# Nanobody substitutions at a charged helical face of a DUF2218 protein

The site on this DUF2218 domain-containing protein from Actinomycetes posed a problem of mixed chemistry. Its helices carry glutamate, aspartate and arginine side by side, with a few hydrophobic residues among them. A binder covering such a surface has to displace water from charges of both signs and make up for the lost hydration.

Target sequence: MTFVSEGTSATDRAERYGSQLVKHFTHKDLEGSWEDGRGFVRFSAGLASFTAAPDALRLRVEADSEEGVERLRDVVERHLVRFGTRDELTVTWSDSGSEN

Starting nanobody (VHH) sequence: QGQLVESGGGLVQPGGSLRLSCADAGSFFGISSMAWYRQAPGKERELVARIHIGGRTYYADFVKGRFTISRDNAKSTLYLQMNSLKPEDTAMYYCARSDPESFDFKDYWGQGTRVTVSA

A model of the two together, with the target as the first chain:
């Protein structure tokens, strides 16, 4: 069974941040690539993928468990927010796993 | 890396409340994601709640609004307010930290504090 969560980070620099994220992880020897405004990184817990839109970086994480998805959300969000500190980047996740 | 120290566990009756604390002596507290996990006897460790660097929280489905995770960066302390406790909540509760550069999902763990919910 595959669990999925989708996120959005508002920015007019989505290509820059998306490529920065993927390059950061591939320099750590994780499997990944970034081409033509889209990319992915394979983590031990599952897959993260990214799409650059003119006004946002769109994110998708998937794993075999809800805990795995939550760990992927955490890793991707932490790094993106750190890289985007000057732009005060945030991520909004739109799946049911993140609501109370 | 620093040491995580949990406290606040104990024996409580069903319906009762406890507030767990986790002190982190390490330098990464304010820039780390923090979580609570639990492990009941004979069961695997499971995620209870997580608080992200930006303040976003996550709760496992079994929490059902009964627990609240929070942190005080000035005191380098993570909290779990546990209300409406049930016998099923009986477990060791562990604090965990994910450092900002961590991507291998190997959290740093405390030694745990025991929570027992029984009449």
């Amino acid at each position: 069974m595959t669990f999925v969560s989708e996120g959005t980070s508002a920015t007019d620099r989505a290509e820059r941040y998306g490529s920065q994220l993927v390059k950061h992880f591939t320099h750590k020897d994780l499997e990944g690539s970034w081409e033509d405004g889209r990319g992915f990184v394979r983590f031990s817990a599952g897959l993260a993928s990214f799409t650059a839109a003119p006004d946002a970086l769109r994110l998708r994480v998937e794993a075999d468990s809800e805990e795995g998805v939550e760990r992927l959300r955490d890793v991707v969000e932490r790094h993106l927010v750190r890289f985007g500190t000057r732009d005060e980047l945030t991520v909004t996740w739109s799946d049911s796993g993140s609501e109370n | 890396q620093g040491q995580l120290v949990e406290s606040g566990g104990g024996l409580v009756q069903p319906g009762g409340s406890l507030r767990l604390s986790c002190a982190d002596a390490g330098s990464f507290f304010g820039i780390s994601s923090m979580a609570w996990y639990r492990q009941a006897p004979g069961k695997e460790r499971e995620l209870v709640a997580r608080i992200h660097i930006g303040g976003r929280t996550y709760y496992a489905d079994f929490v059902k609004g009964r627990f609240t995770i929070s942190r005080d960066n000035a005191k380098s302390t993570l909290y779990l307010q546990m209300n409406s406790l049930k016998p099923e909540d009986t477990a060791m509760y562990y604090c965990a930290r994910s450092d900002p550069e961590s991507f291998d999902f190997k959290d740093y763990w405390g030694q745990g504090t025991r929570v027992t919910v029984s009449a």

All structures and effects described here came from comparing computed models of the interface, and none was measured. Residues are numbered sequentially along each chain, without an antibody numbering scheme. Each mutant was built on and compared with the working design, meaning the best design up to that point.

## CDR2 and the acidic helix face

The first mutant combined H52Y in CDR2 with E101G in CDR3, and its predicted effect was to reduce binding greatly. Binder H52 had hydrogen-bonded to target E70 and D74, while binder E101 had formed a salt bridge with target R82. The mutant could not be placed reliably on the target, and this comparison could not apportion the loss between the substitutions.

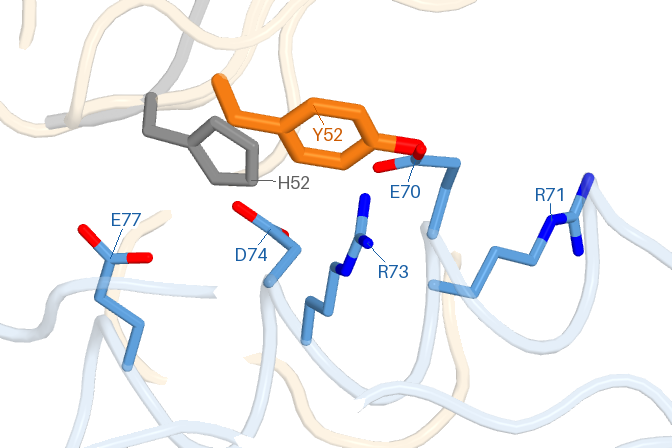
H52Y near target E70, R71, R73, D74 and E77, with the old side chain in gray, the new one in orange and target residues in blue. Only one of the repeated predictions is pictured each time, with dashes for its possible hydrogen bonds; some don't hold up in repeat predictions, and the text doesn't count them.

If H52Y were made alone, binding would probably be severely compromised. Again no dependable complex emerged, so this substitution was enough for a large loss. The compact histidine ring presumably fitted against target E70 and D74 in a way that the longer tyrosine could not. H52 was retained.

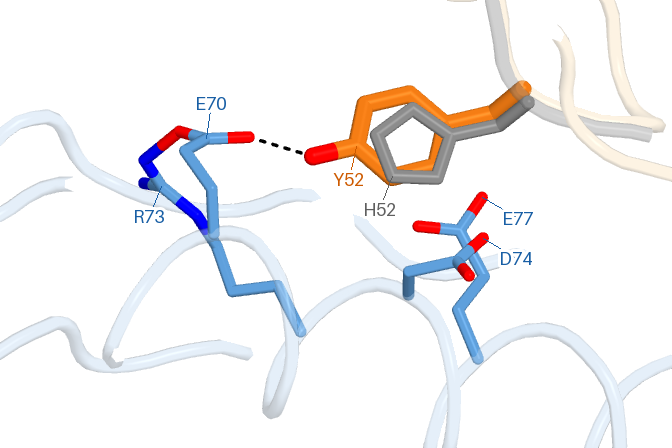
H52Y alone, beside target E70, R73, D74 and E77.

Y58K, also in CDR2, sharply lowered predicted affinity. The binder's tyrosine had rested against target E70, and the lysine mutant had no well-defined binding mode. Although lysine might seem a natural partner for glutamate, the result suggested that the shape of the ring mattered more here than an opposite charge.

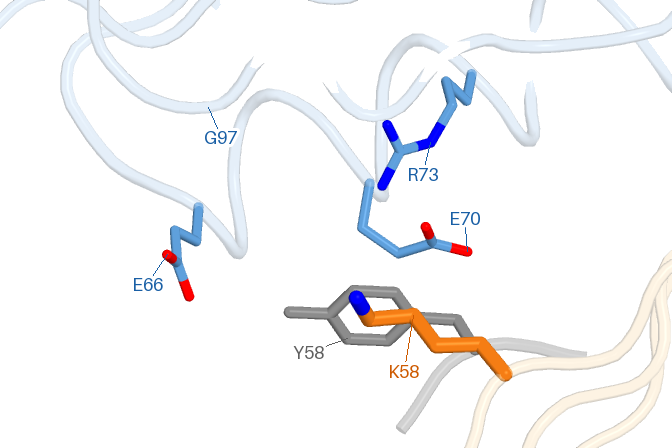
Y58K with target E66, E70, R73 and G97.

## Aromatic contacts and neighboring positions in CDR3 and CDR2

What F105R with K106Y did to modelled binding was to weaken it greatly. Binder F105 in CDR3 had nestled against target F43, A45, R71 and V75, with a backbone hydrogen bond to R71, whereas binder K106 had no consistent partner. The mutant's placement was uncertain. Arginine was plausibly a poor match for a largely nonpolar patch that already held a positive charge, but neither substitution was tested alone.

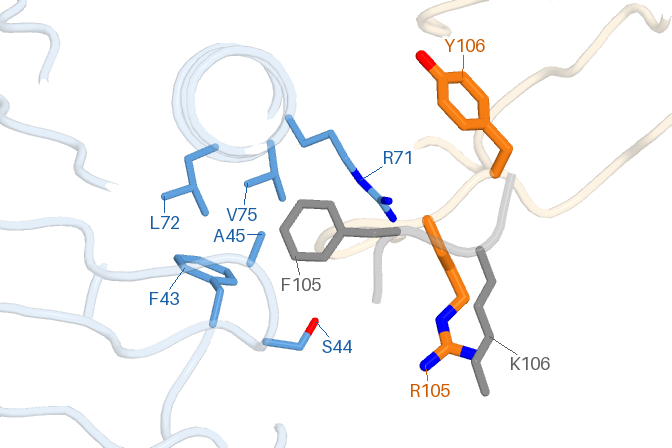
F105R and K106Y with target F43, S44, A45, R71, L72 and V75.

Were Y58G in CDR2 and D99K in CDR3 made together, binding would likely be badly impaired. Glycine removed the ring that had lain on target E70, and lysine put a positive charge where the binder's backbone had hydrogen-bonded to target R78. Either could have contributed, and there was no trustworthy structure to distinguish them. The starting sequence remained the working design.

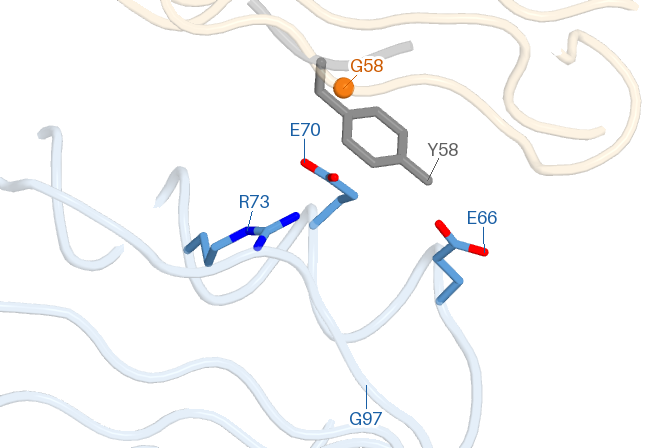
Y58G with target E66, E70, R73 and G97.

F103Y in CDR3 raised predicted affinity. The binder's ring lay against target F25, K28 and L30 both before and after, so the contacts did not explain the gain. One possibility was that the hydroxyl suited the partly polar edge of this patch while the ring preserved the packing. F103Y was carried forward.

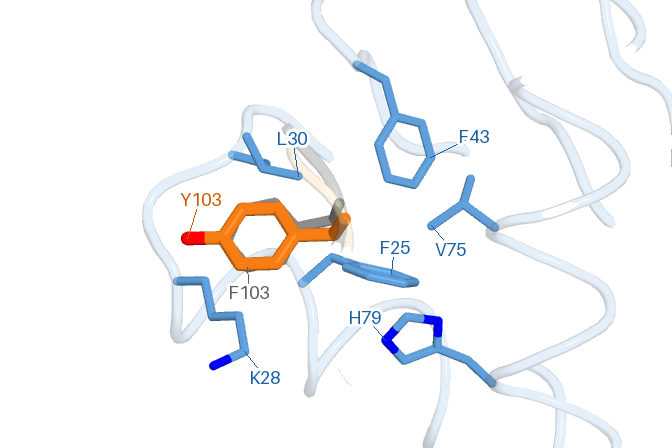
F103Y among target F25, K28, L30, F43, V75 and H79.

The computed effect of pairing R50S in CDR2 with the reversion Y103F was a steep reduction in binding. Binder R50 had lain along target E70 and D74 and formed salt bridges with both, and the mutant lacked a convincing bound arrangement. The reversion gave up the previous gain, but the starting design had formed a modelled complex with F103. Shrinking position 50 to serine therefore probably added to the damage.

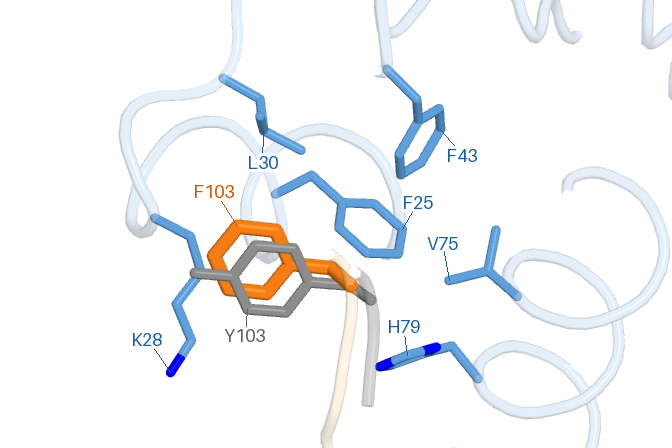
Y103F among target F25, K28, L30, F43, V75 and H79.

If F105L were introduced, binding would be expected to suffer heavily. The binder's leucine still touched target R71 and V75 and made a backbone hydrogen bond to R71, but it did not reach F43 or A45 as phenylalanine had. Hydrophobicity alone appeared insufficient without the size and flat face of the ring.

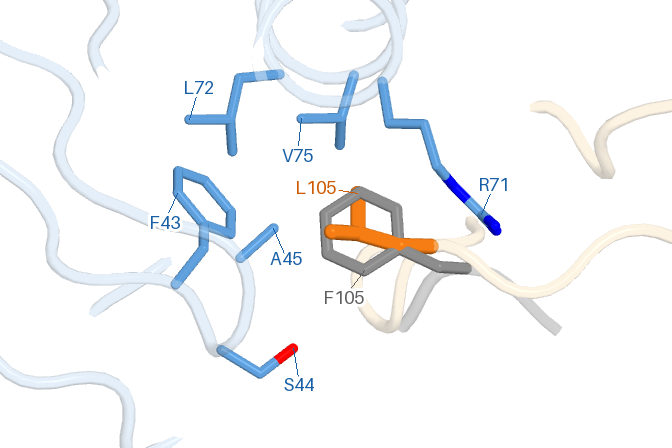
F105L beside target F43, S44, A45, R71, L72 and V75.

Y103D lowered modelled affinity by a wide margin. The binder lost the ring that had covered target F25, K28 and L30, and its position on the target became unresolved. Aspartate could in principle pair with the lysine, but a short, charged side chain was probably a poor replacement next to phenylalanine and leucine. Y103 stayed in the working design.

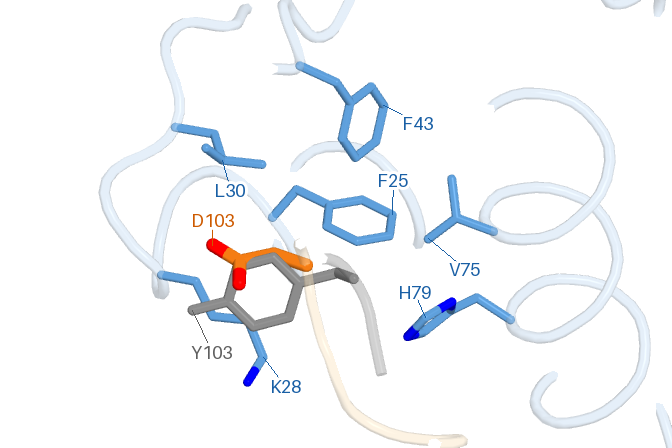
Y103D with target F25, K28, L30, F43, V75 and H79.

## The CDR3 segment beside target R78 and R82

What D99G did to predicted binding was to improve it. The binder's backbone hydrogen bond to target R78 survived, so that contact did not require the aspartate side chain. Elsewhere, binder R50 lost its packing against target E70. Neither observation explained the gain, although glycine may have let the loop settle with less strain. D99G joined F103Y in the working design.

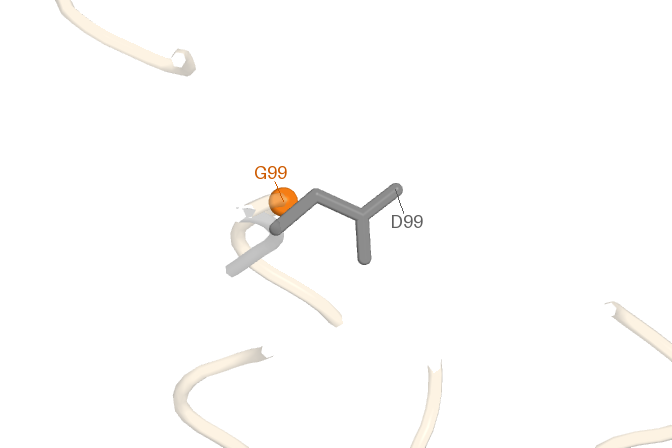
D99G, with no target residue close enough to be drawn.

If P100D and E101Y were made together, binding would probably be much weaker. In the working design, binder P100 and E101 had only grazed target R78, H79 and R82. The new aspartate made a salt bridge with target R82 and a backbone hydrogen bond to R78, while the tyrosine brushed target H24, K28, R78 and H79. These added contacts did not account for the loss. Removing proline may have loosened the loop, but that substitution was not tested alone.

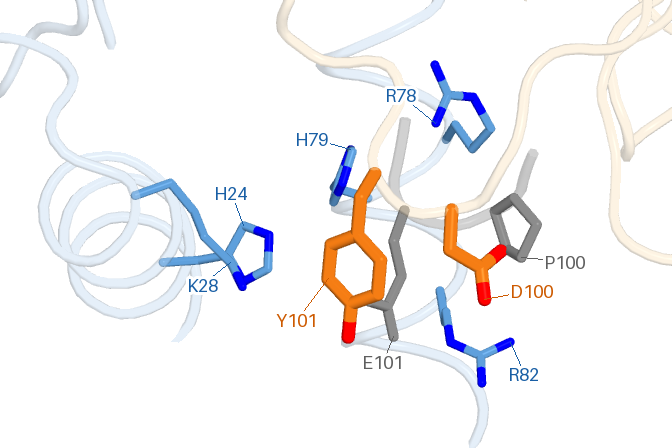
P100D and E101Y near target H24, K28, R78, H79 and R82.

On its own, E101Y lowered predicted affinity. The binder's tyrosine leaned on target R82, but it replaced a negative charge near two target arginines, and that attraction may have been useful even without close contact. The loss was smaller than in the double mutant, which suggested that P100D had carried a cost of its own there.

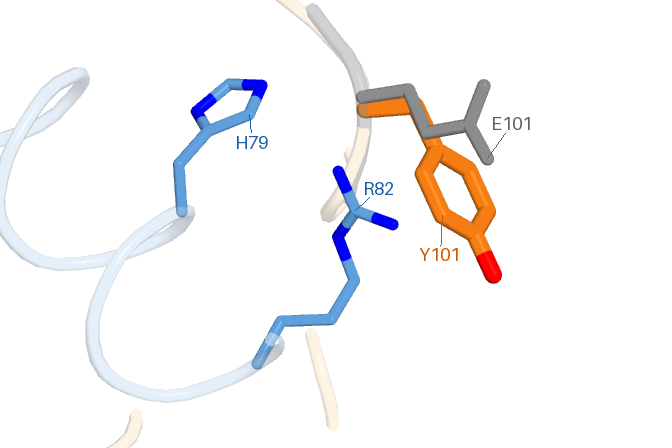
E101Y beside target H79 and R82.

Relative to the working design, the effect of E101L was a large drop in computed binding. The binder's leucine sat against target H79 and R82 and gained a backbone hydrogen bond to H79. As with tyrosine, closer contact apparently failed to compensate for removing an acid from a basic neighborhood. Binder P100 and E101 were both kept.

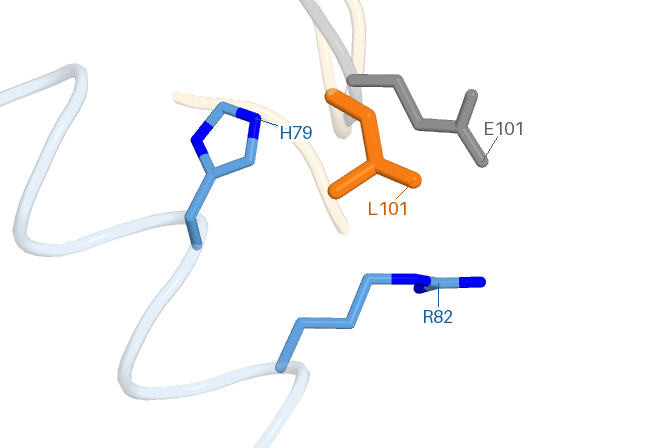
E101L beside target H79 and R82.

## CDR2 between the helix and the adjoining strand

Were R50I and R56Y made together, binding would probably be improved. Binder R50 had formed salt bridges with target E70 and D74, whereas isoleucine simply rested on E70. Binder R56 had paired with target E70 and E77 and touched W93, but it also sat near the like charge of target R73. The tyrosine hydrogen-bonded to target R73, D95 and the backbone of S94, and lay against R73, W93 and S94.

Other contacts shifted too. Binder S33 gained packing and a backbone hydrogen bond with target D74, and binder Y37 gained a hydrogen bond to target E67. Binder L47 lost its backbone hydrogen bond to target E67 and its contact with E70, while binder H52 lost its hydrogen bond to target D74. Relief of repulsion and a closer fit along the strand may have outweighed the lost salt bridges, although neither substitution could be credited separately. Both were carried forward.

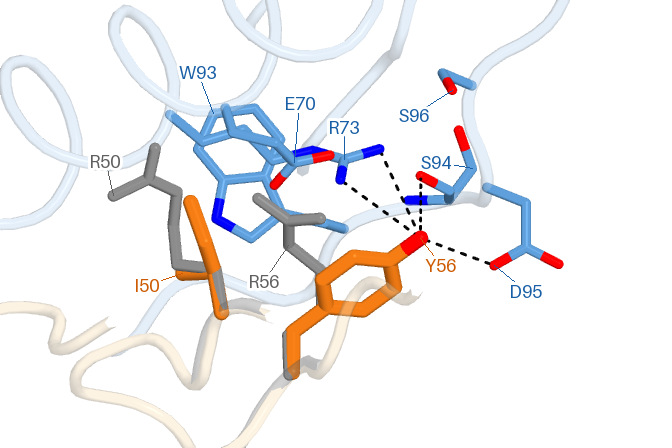
R56Y and R50I, with the old binder laid onto the new pose, near target E70, R73, W93, S94, D95 and S96.

G54A with Y58W cut predicted affinity severely. The backbone of binder G54 had hydrogen-bonded to target E77, and binder Y58 had lain across target E66 and E70 with a hydrogen bond to E66. The mutant gave no reliable complex. Alanine may have crowded the loop, or the bulkier tryptophan may have fitted poorly in place of tyrosine, and the pair left that question open.

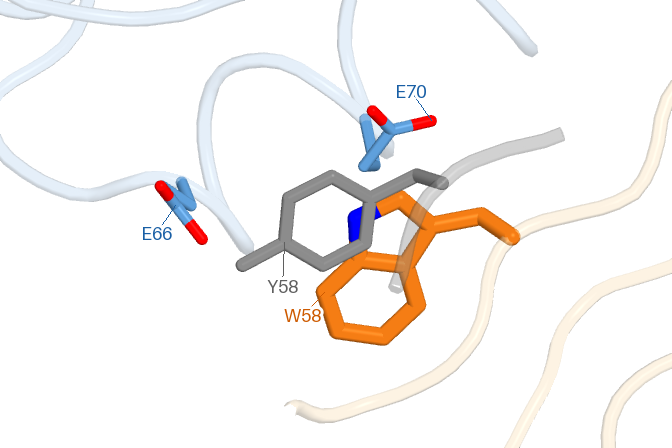
Y58W beside target E66 and E70.

## CDR3 against the charged helix

What F105D did to modelled binding was to reduce it drastically. By this stage, binder F105 lay against target E70, R71 and D74, and no bound geometry could be assigned with confidence after its replacement. Aspartate probably sacrificed the ring's broad contact while bringing a negative charge close to target E70 and D74. F105 was retained.

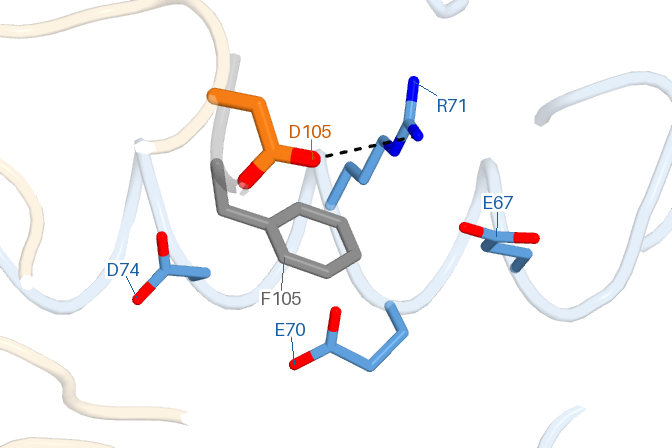
F105D with target E67, E70, R71 and D74.

## The interface as a whole

The best design carried R50I, R56Y, D99G and F103Y. It was predicted to bind far better than the starting nanobody, and its interface was modelled with confidence.

Final sequence: QGQLVESGGGLVQPGGSLRLSCADAGSFFGISSMAWYRQAPGKERELVAIIHIGGYTYYADFVKGRFTISRDNAKSTLYLQMNSLKPEDTAMYYCARSGPESYDFKDYWGQGTRVTVSA

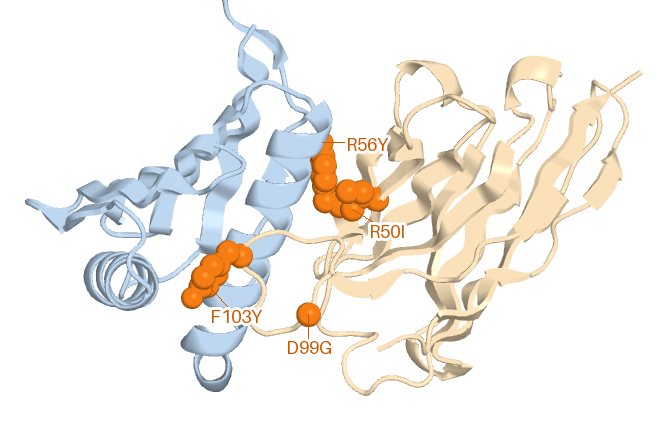
The final complex, with the target in pale blue, the binder in pale orange and the side chains that differ from the start as orange spheres.

The predictions favored aromatic side chains of particular shapes, despite the target's many charges. In the binder's CDR3, that meant tyrosine at 103 against target F25, K28 and L30, and phenylalanine at 105 against target E70, R71 and D74. In CDR2, it meant histidine at 52 and tyrosine at 58 around target E70. Isoleucine at 50 and tyrosine at 56 were preferred as a pair over the original arginines, with the tyrosine reaching the target's strand.

Polar contacts completed the modelled interface. Binder S33 and S98 hydrogen-bonded to target D74, binder D104 paired with target R71, and the CDR3 backbone held target R78. Along that stretch of the binder, the predictions favored glycine at 99, the original proline at 100 and glutamate at 101.

They argued against putting charges in place of the binder's interface rings, shrinking F105 to leucine, enlarging H52 to tyrosine, or trading E101 for a bulky neutral residue. On this surface, an added salt bridge or hydrogen bond was no guarantee of better predicted binding.